The starting design is a 64-residue minibinder that lays two helices against an RNase H type-1 domain-containing protein.

Target sequence: MKLSIHTDGGSRGNPGISGGGVVVENQLAEVIFEKAIYFGEKTNNEAEYLALINALTWLKDFSDNNKLEQVDFYLDSKLVVEQMQKNWKIKEPRLRELAQQGWEIINSLPYSVFFHHVLRHKNTQADLLANQAMDSQGL

Starting design: DLERIYDLFQLARSAHRTAKARYIRRNGGNADPETLKIFYRIEDVFDDIINTLEELRQEEDEAQ

Here is the predicted structure of the unmutated complex.
């Protein structure tokens, strides 16, 4: 089984009210899981990472009962993609801690995980969920 | 300085994303697809600027 996972995070201000979205699709592009998550007050980059961590946490739990061959993550944050691929340094300690959490989960998985940077119009459902999470905490 | 410029564009993108979210909320499932494309095109410009600034930040760190 192969999965495609889209994540997005954002904040209203930097830092500000923040949220994320996770969308999981199977090989037929059918949505098998989606979640809107409120993160409290975070920077935009923190929210992007927290959305990814939530998706990785879901993935680890899902893997206990499903045999996966490959998972592809799609993010509209080039920073998170490049940092998770270890192409860019992570100077900010809070982001480094989140990246370390992500790598720990990935290293525990018996299959390959890949990261892809995509334009935001290719990430619309995750964007919608992130905004729904932020909207639920006030206007 | 580079950090201040980076922060300003992060805030501008956030304001634009908020405007998009407000537009979608007001229109429910009836948001105009062409209008949504415009919102995403402007976000792509902000992302390109912010990504370029981040690349400059990476180069500054490597020069240390």
């Amino acid at each position: 089984m192969k999965l495609s996972i889209h994540t997005d995070g954002g904040s209203r201000g930097n830092p500000g009210i923040s949220g994320g979205g996770v969308v999981v699709e199977n090989q037929l592009a059918e949505v098998i899981f989606e979640k809107a998550i409120y993160f409290g007050e975070k920077t935009n980059n923190e929210a992007e990472y927290l959305a990814l961590i939530n998706a990785l946490t879901w993935l680890k739990d899902f893997s206990d009962n499903n045999k996966l061959e490959q998972v592809d993550f799609y993010l509209d944050s080039k920073l998170v993609v490049e940092q998770m691929q270890k192409n860019w340094k992570i100077k900010e300690p809070r982001l480094r801690e989140l990246a370390q959490q992500g790598w720990e989960i990935i290293n525990s998985l018996p299959y390959s995980v890949f990261f892809h940077h995509v334009l935001r119009h290719k990430n619309t459902q995750a964007d919608l969920l992130a905004n729904q999470a932020m909207d639920s905490q006030g206007l | 300085d580079l950090e201040r410029i980076y922060d300003l564009f992060q805030l501008a993108r956030s304001a634009h994303r908020t405007a998009k979210a407000r537009y979608i909320r007001r229109n429910g499932g009836n948001a105009d697809p062409e209008t949504l494309k415009i919102f995403y095109r402007i976000e792509d410009v902000f992302d390109d600027i912010i990504n370029t600034l981040e690349e400059l930040r990476q180069e500054e760190d490597e020069a240390q």

On the first helix, binder Ser14 hydrogen-bonds to the backbone of target Ser11 and Gly13, while binder Arg17 forms salt bridges with target Asp8 and Asp127. The second helix runs past the target's Arg120 and on to its Lys78, Trp88 and Lys91. All structures and effects described here are predicted, and none rests on a binding measurement. Each trial mutates the parent sequence, meaning the best design so far, and is compared with it.

The first trial places phenylalanine in place of Leu11 and histidine in place of Arg25, and ranks worse. Leucine rests against target Gly13 and Asn14, whereas the larger ring keeps only Gly13, suggesting a poorer fit to this loop. Histidine gives up the arginine's faint contact with target Asp135 and Leu139. Neither mutation is kept.

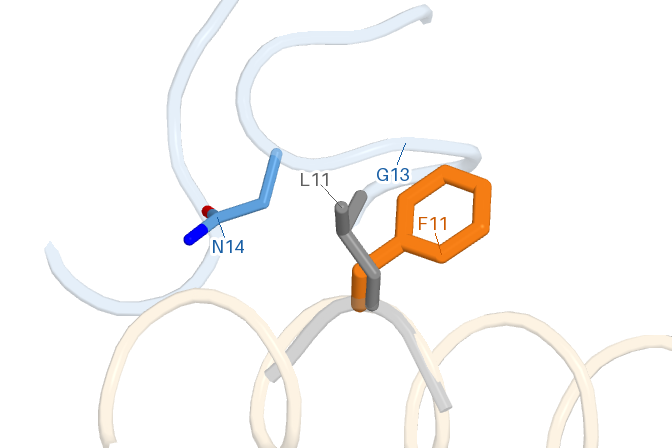
Phenylalanine in place of Leu11 beside target Gly13 and Asn14, with the old side chain gray, the new one orange and target residues blue. Here and below, any dashes link polar atoms that lie close in one sampled model; the discussion ignores those that don't recur across predictions.

With glutamate in place of Arg13 and glycine in place of Ser14, the second trial ranks far worse. Glutamate turns a potential repulsion from target Arg120 into a salt bridge, but glycine lacks the hydroxyl with which serine can bond to the target backbone. That loss may outweigh the improved charge pairing, although binder Arg17 and Tyr40 also lose their packing against Arg120.

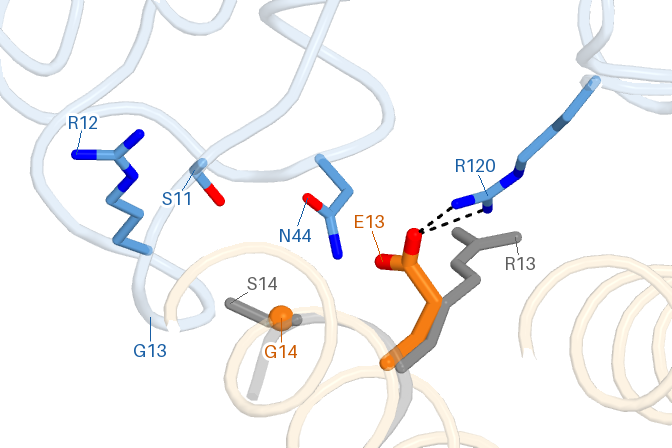
Glutamate in place of Arg13 and glycine in place of Ser14, with target Ser11, Arg12, Gly13, Asn44 and Arg120.

Glutamine in place of Asp7, together with serine in place of Asn51, is predicted to be advantageous in the third trial. The aspartate has no lasting partner, while the longer glutamine reaches target Asn14 and hydrogen-bonds to it. Serine preserves the contact with target Lys78, and binder Thr18 gains a hydrogen bond to target Arg12. Either mutation could be responsible, and both enter the parent sequence.

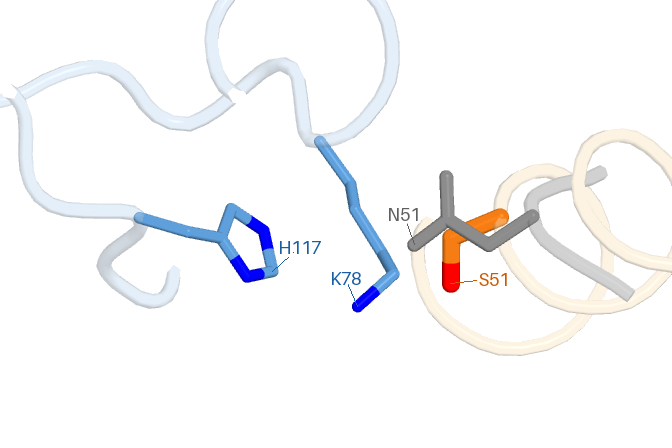
Serine in place of Asn51, near target Lys78 and His117.

In the fourth trial, glutamate in place of Asp47 and tyrosine in place of Glu55 are predicted to be strongly deleterious. Although glutamate keeps the charge, it loses the salt bridge to target Arg120 and merely grazes the region around target Asp76, so side-chain length appears to matter. Tyrosine retains neither the salt bridge from Glu55 to target Lys78 nor its contact with target Trp88.

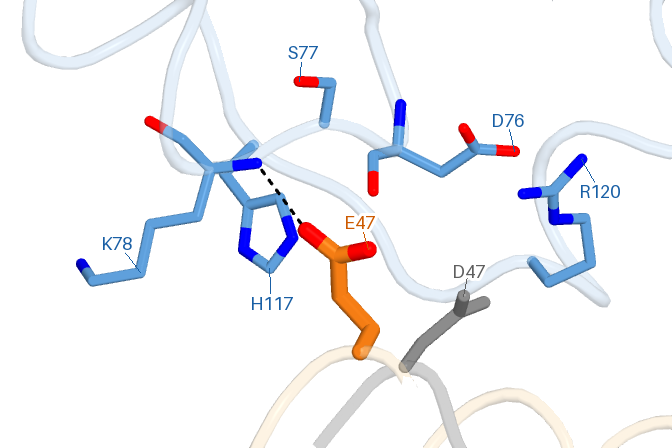
Glutamate in place of Asp47, with target Asp76, Ser77, Lys78, His117 and Arg120.

The fifth trial, with tyrosine in place of Arg13 and glycine in place of Gln58, ranks far worse. Tyrosine lies against target Arg120 and hydrogen-bonds to it, where arginine brings only a competing positive charge. Glycine, however, abandons the glutamine's contact with target Trp88 and its hydrogen bond to the backbone of target Lys89. Binder Glu55 also loses its salt bridge, so a loosened second helix is a plausible cause.

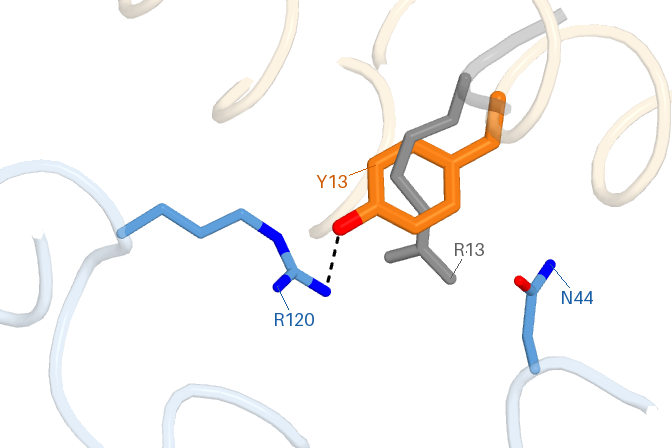
Tyrosine in place of Arg13, beside target Asn44 and Arg120.

Glutamate in place of Tyr40 and arginine in place of Asp47 make up the sixth trial, and the pair is predicted to be damaging. The tyrosine covers target Arg120, His121 and Thr124 and hydrogen-bonds to target Asp127; glutamate offers only a salt bridge to Arg120. The new arginine turns from Arg120 to target Glu48 and Asp76. These new charge pairs apparently fail to make up for the lost contacts, and the parent sequence stands.

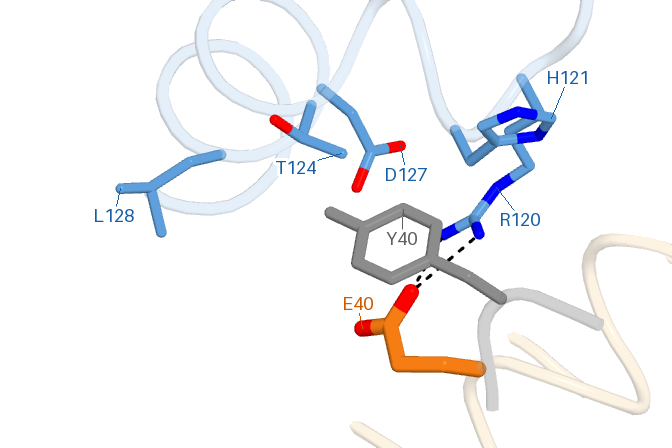
Glutamate in place of Tyr40, with target Arg120, His121, Thr124, Asp127 and Leu128.

The seventh trial introduces glycine in place of Thr18 and alanine in place of Asp48, and ranks better. Glycine gives up the threonine's hydrogen bond and packing with target Arg12, and binder position 48 has no stable partner on the target before or after. The contacts do not explain the improvement. Both mutations are carried forward.

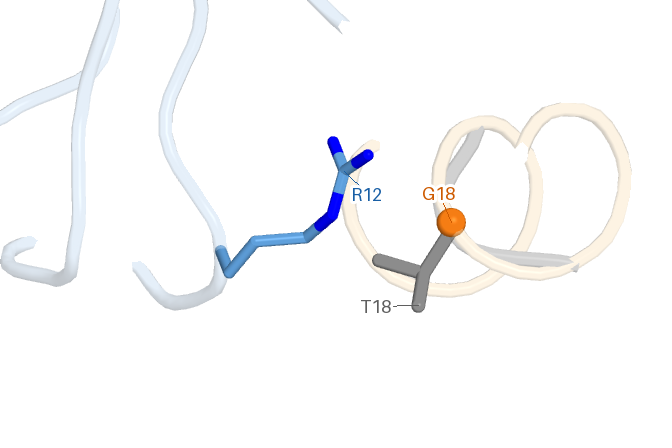
Glycine in place of Thr18, next to target Arg12.

For the eighth trial, glycine in place of Ala21 and lysine in place of Arg57 are predicted to be beneficial. Alanine sits against target Asn131, while glycine only brushes target Asp135, and lysine drops the arginine's marginal contacts. Elsewhere, binder Ile24 now meets target Leu128, and binder Asp44 hydrogen-bonds to the backbone of target Arg120. Removing a methyl group may let the helices settle differently, though the two mutations are not tested separately. This becomes the parent sequence.

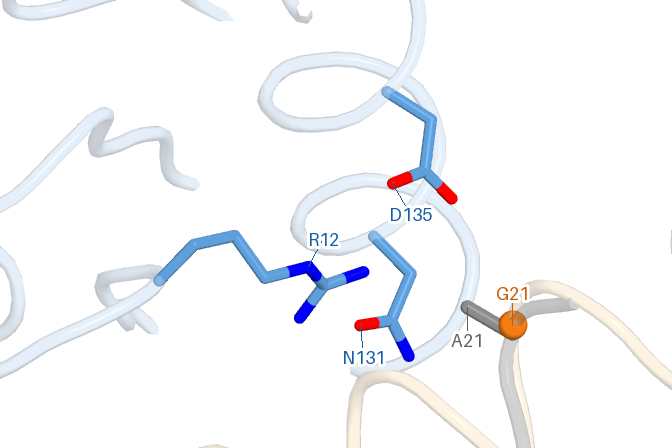
Glycine in place of Ala21, with target Arg12, Asn131 and Asp135.

Lysine in place of Arg17 and methionine in place of Glu54 rank far worse in the ninth trial. The complex can no longer be modelled reliably, so the new contacts are unknown. In the parent sequence, Arg17 bridges target Asp8 and Asp127 and bonds to the backbone of target Gly9, while Glu54 lies against target Leu79 and Trp88. Lysine's single amino group probably cannot reproduce the network of the broad guanidinium group, but methionine may contribute too.

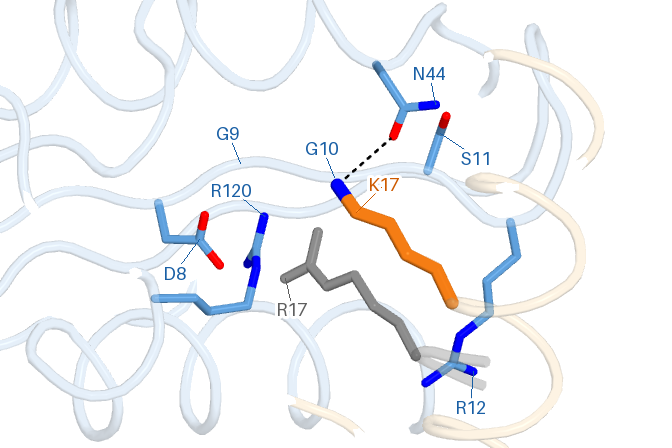
Lysine in place of Arg17, with target Asp8, Gly9, Gly10, Ser11, Arg12, Asn44 and Arg120.

The tenth trial combines proline in place of Gly18 with arginine in place of Glu43, and is predicted to be severely damaging. Again the binder's placement is uncertain. Gly18 has little contact to lose, but proline tends to break a helix. Glu43 forms a salt bridge with target Arg120 in the parent sequence, and reversing its charge could create repulsion there. Either effect might suffice.

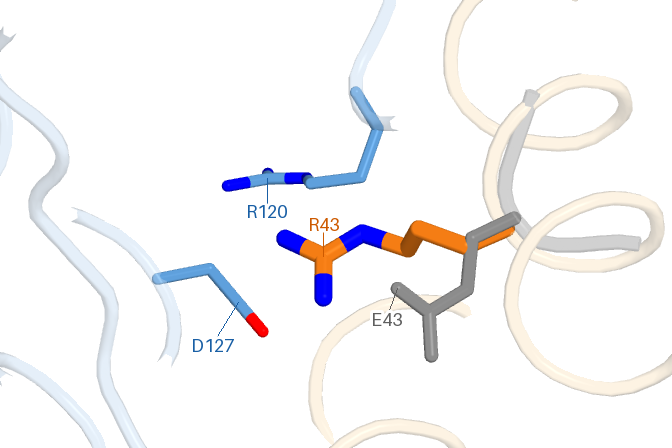
Arginine in place of Glu43, near target Arg120 and Asp127.

Glutamine in place of Leu11 and glutamine in place of Arg17, in the eleventh trial, are predicted to be highly deleterious. Gln11 hydrogen-bonds to the backbone of target Asn14 but leaves target Gly13. The neutral, shorter Gln17 loses the salt bridges to target Asp8 and Asp127 and makes only glancing contacts. Taken with the lysine variant, this suggests that the site needs both the charge and the shape of arginine.

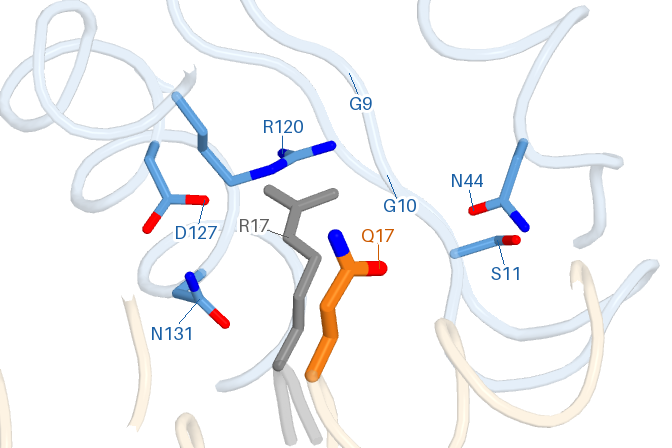
Glutamine in place of Arg17, with target Gly9, Gly10, Ser11, Asn44, Arg120, Asp127 and Asn131.

In the twelfth trial the binder carries arginine in place of Ser14 and asparagine in place of Ile24, and it ranks far worse. Arginine spreads along the target from Ser11 to Gly13 without the serine's backbone hydrogen bonds, and binder Leu11 loses its hold on the same loop, perhaps through crowding. The polar asparagine keeps little of the isoleucine's hydrophobic contact with target Leu128.

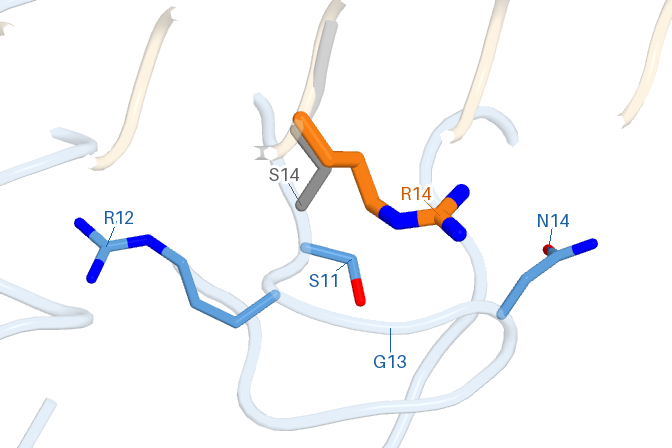
Arginine in place of Ser14, beside target Ser11, Arg12, Gly13 and Asn14.

Leucine in place of Glu54 and leucine in place of Glu55 are predicted to be very damaging in the thirteenth trial. Leu54 still meets target Leu79 and Trp88, and Leu55 still meets Trp88. What disappears is contact with target Lys78, both the salt bridge from Glu55 and the packing from binder Ser51. As with tyrosine at position 55, the result suggests that this partly hydrophobic patch still needs an acidic partner for its lysine.

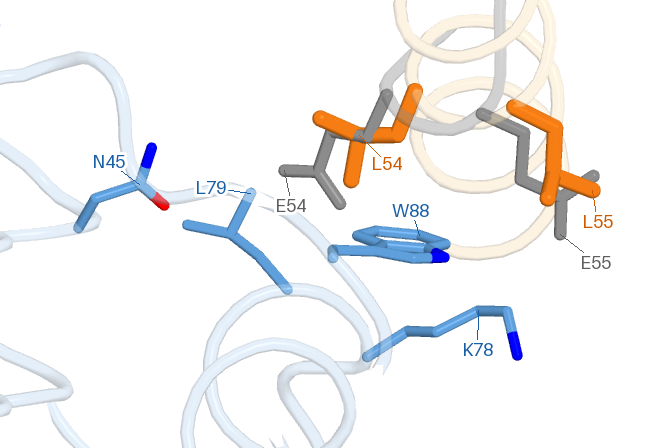
Leucine in place of both Glu54 and Glu55, with target Asn45, Lys78, Leu79 and Trp88.

The fourteenth trial has alanine in place of Gln10 and phenylalanine in place of Arg25, and ranks worse. Alanine scarcely reaches target Asn14, against which the glutamine rests. In the parent sequence Arg25 now forms a salt bridge with target Asp135, whereas phenylalanine only skims target Leu139. Like the earlier histidine, it seems a poor substitute for a long, positive side chain.

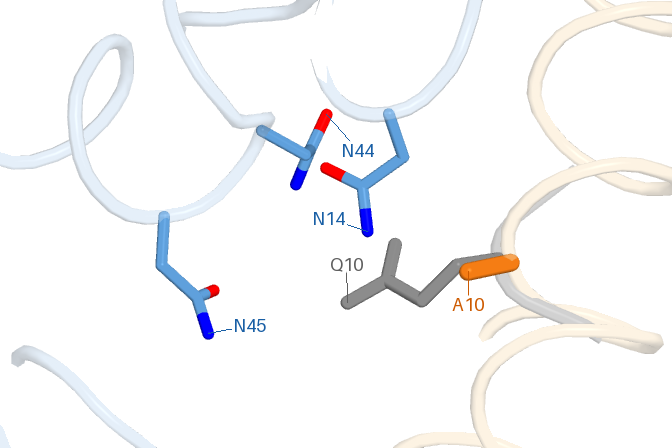
Alanine in place of Gln10, with target Asn14, Asn44 and Asn45.

With leucine in place of Ser14 and glutamine in place of Ser51, the fifteenth trial is predicted to be strongly deleterious. Glutamine maintains the contact with target Lys78. Leucine touches target Gly13, Asn14 and Asn44 but cannot supply the serine's hydrogen bonds. Glycine, arginine and leucine at position 14 all lose those bonds and all accompany large setbacks, which points to a need for the small hydroxyl side chain.

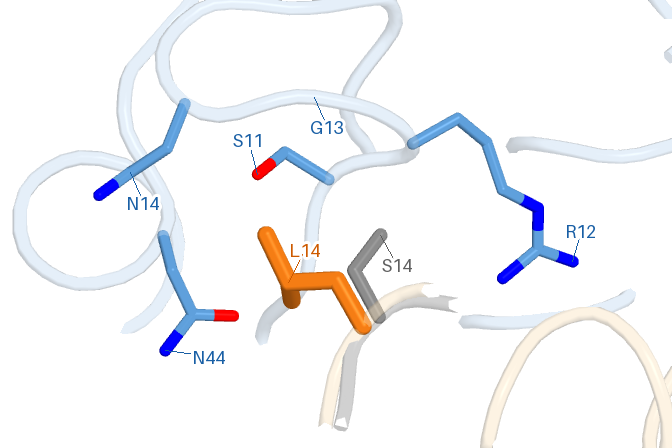
Leucine in place of Ser14, with target Ser11, Arg12, Gly13, Asn14 and Asn44.

Leucine in place of Ile24 and asparagine in place of Ser51 rank worse in the sixteenth trial. Asparagine, the starting residue, touches target Lys78 as serine does. Leucine largely loses target Leu128, and binder Asp44 no longer bonds to the backbone of target Arg120. The branching of isoleucine may suit Leu128 better, although a preference for serine at position 51 would also fit.

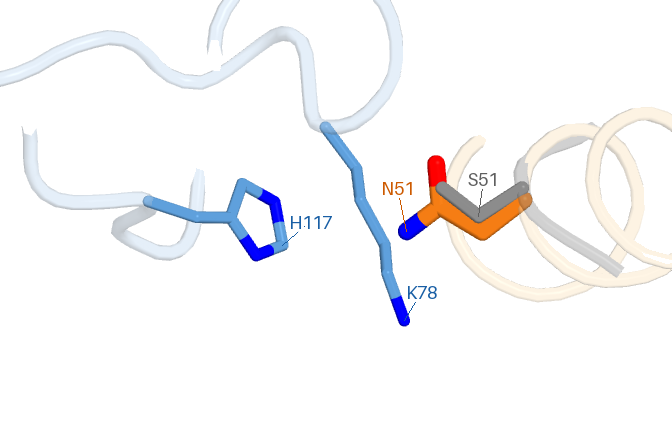
Asparagine in place of Ser51, near target Lys78 and His117.

The best design overall is therefore that of the eighth trial, which carries Gln7, Gly18, Gly21, Ala48, Ser51 and Lys57. It ranks far better than the starting design, and its interface is predicted with confidence.

Final design: DLERIYQLFQLARSAHRGAKGRYIRRNGGNADPETLKIFYRIEDVFDAIISTLEELKQEEDEAQ

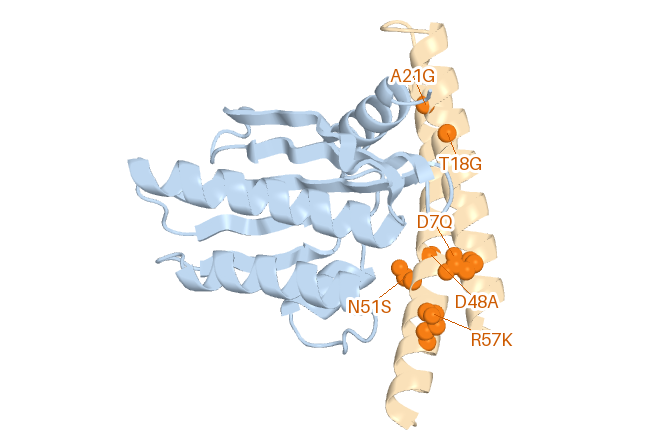
The whole final complex, with the target pale blue, the binder pale orange and the side chains that differ from the start as orange spheres.

Because mutations come in pairs, the preferences of single positions remain inferences. On the first helix, the predictions favor arginine at binder position 17 for target Asp8 and Asp127, and serine at 14 for the backbone of target Ser11 and Gly13. Around these they favor glutamines at 7 and 10 and leucine at 11 near target Asn14, isoleucine at 24 against target Leu128, and arginine at 25 for target Asp135. Glycine is accommodated at 18 and 21.

On the second helix, the predictions favor tyrosine at 40 with the acidic Glu43 and Asp47 around target Arg120. Further along, they favor serine at 51 and glutamates at 54 and 55 by target Lys78 and Trp88, with glutamine at 58. They disfavor bulk at 14, proline within the first helix, positive charge at 43 or 47, and trading the salt bridge at 55 for a hydrophobic side chain. Even substitutions that keep the charge, lysine at 17 or glutamate at 47, appear best avoided.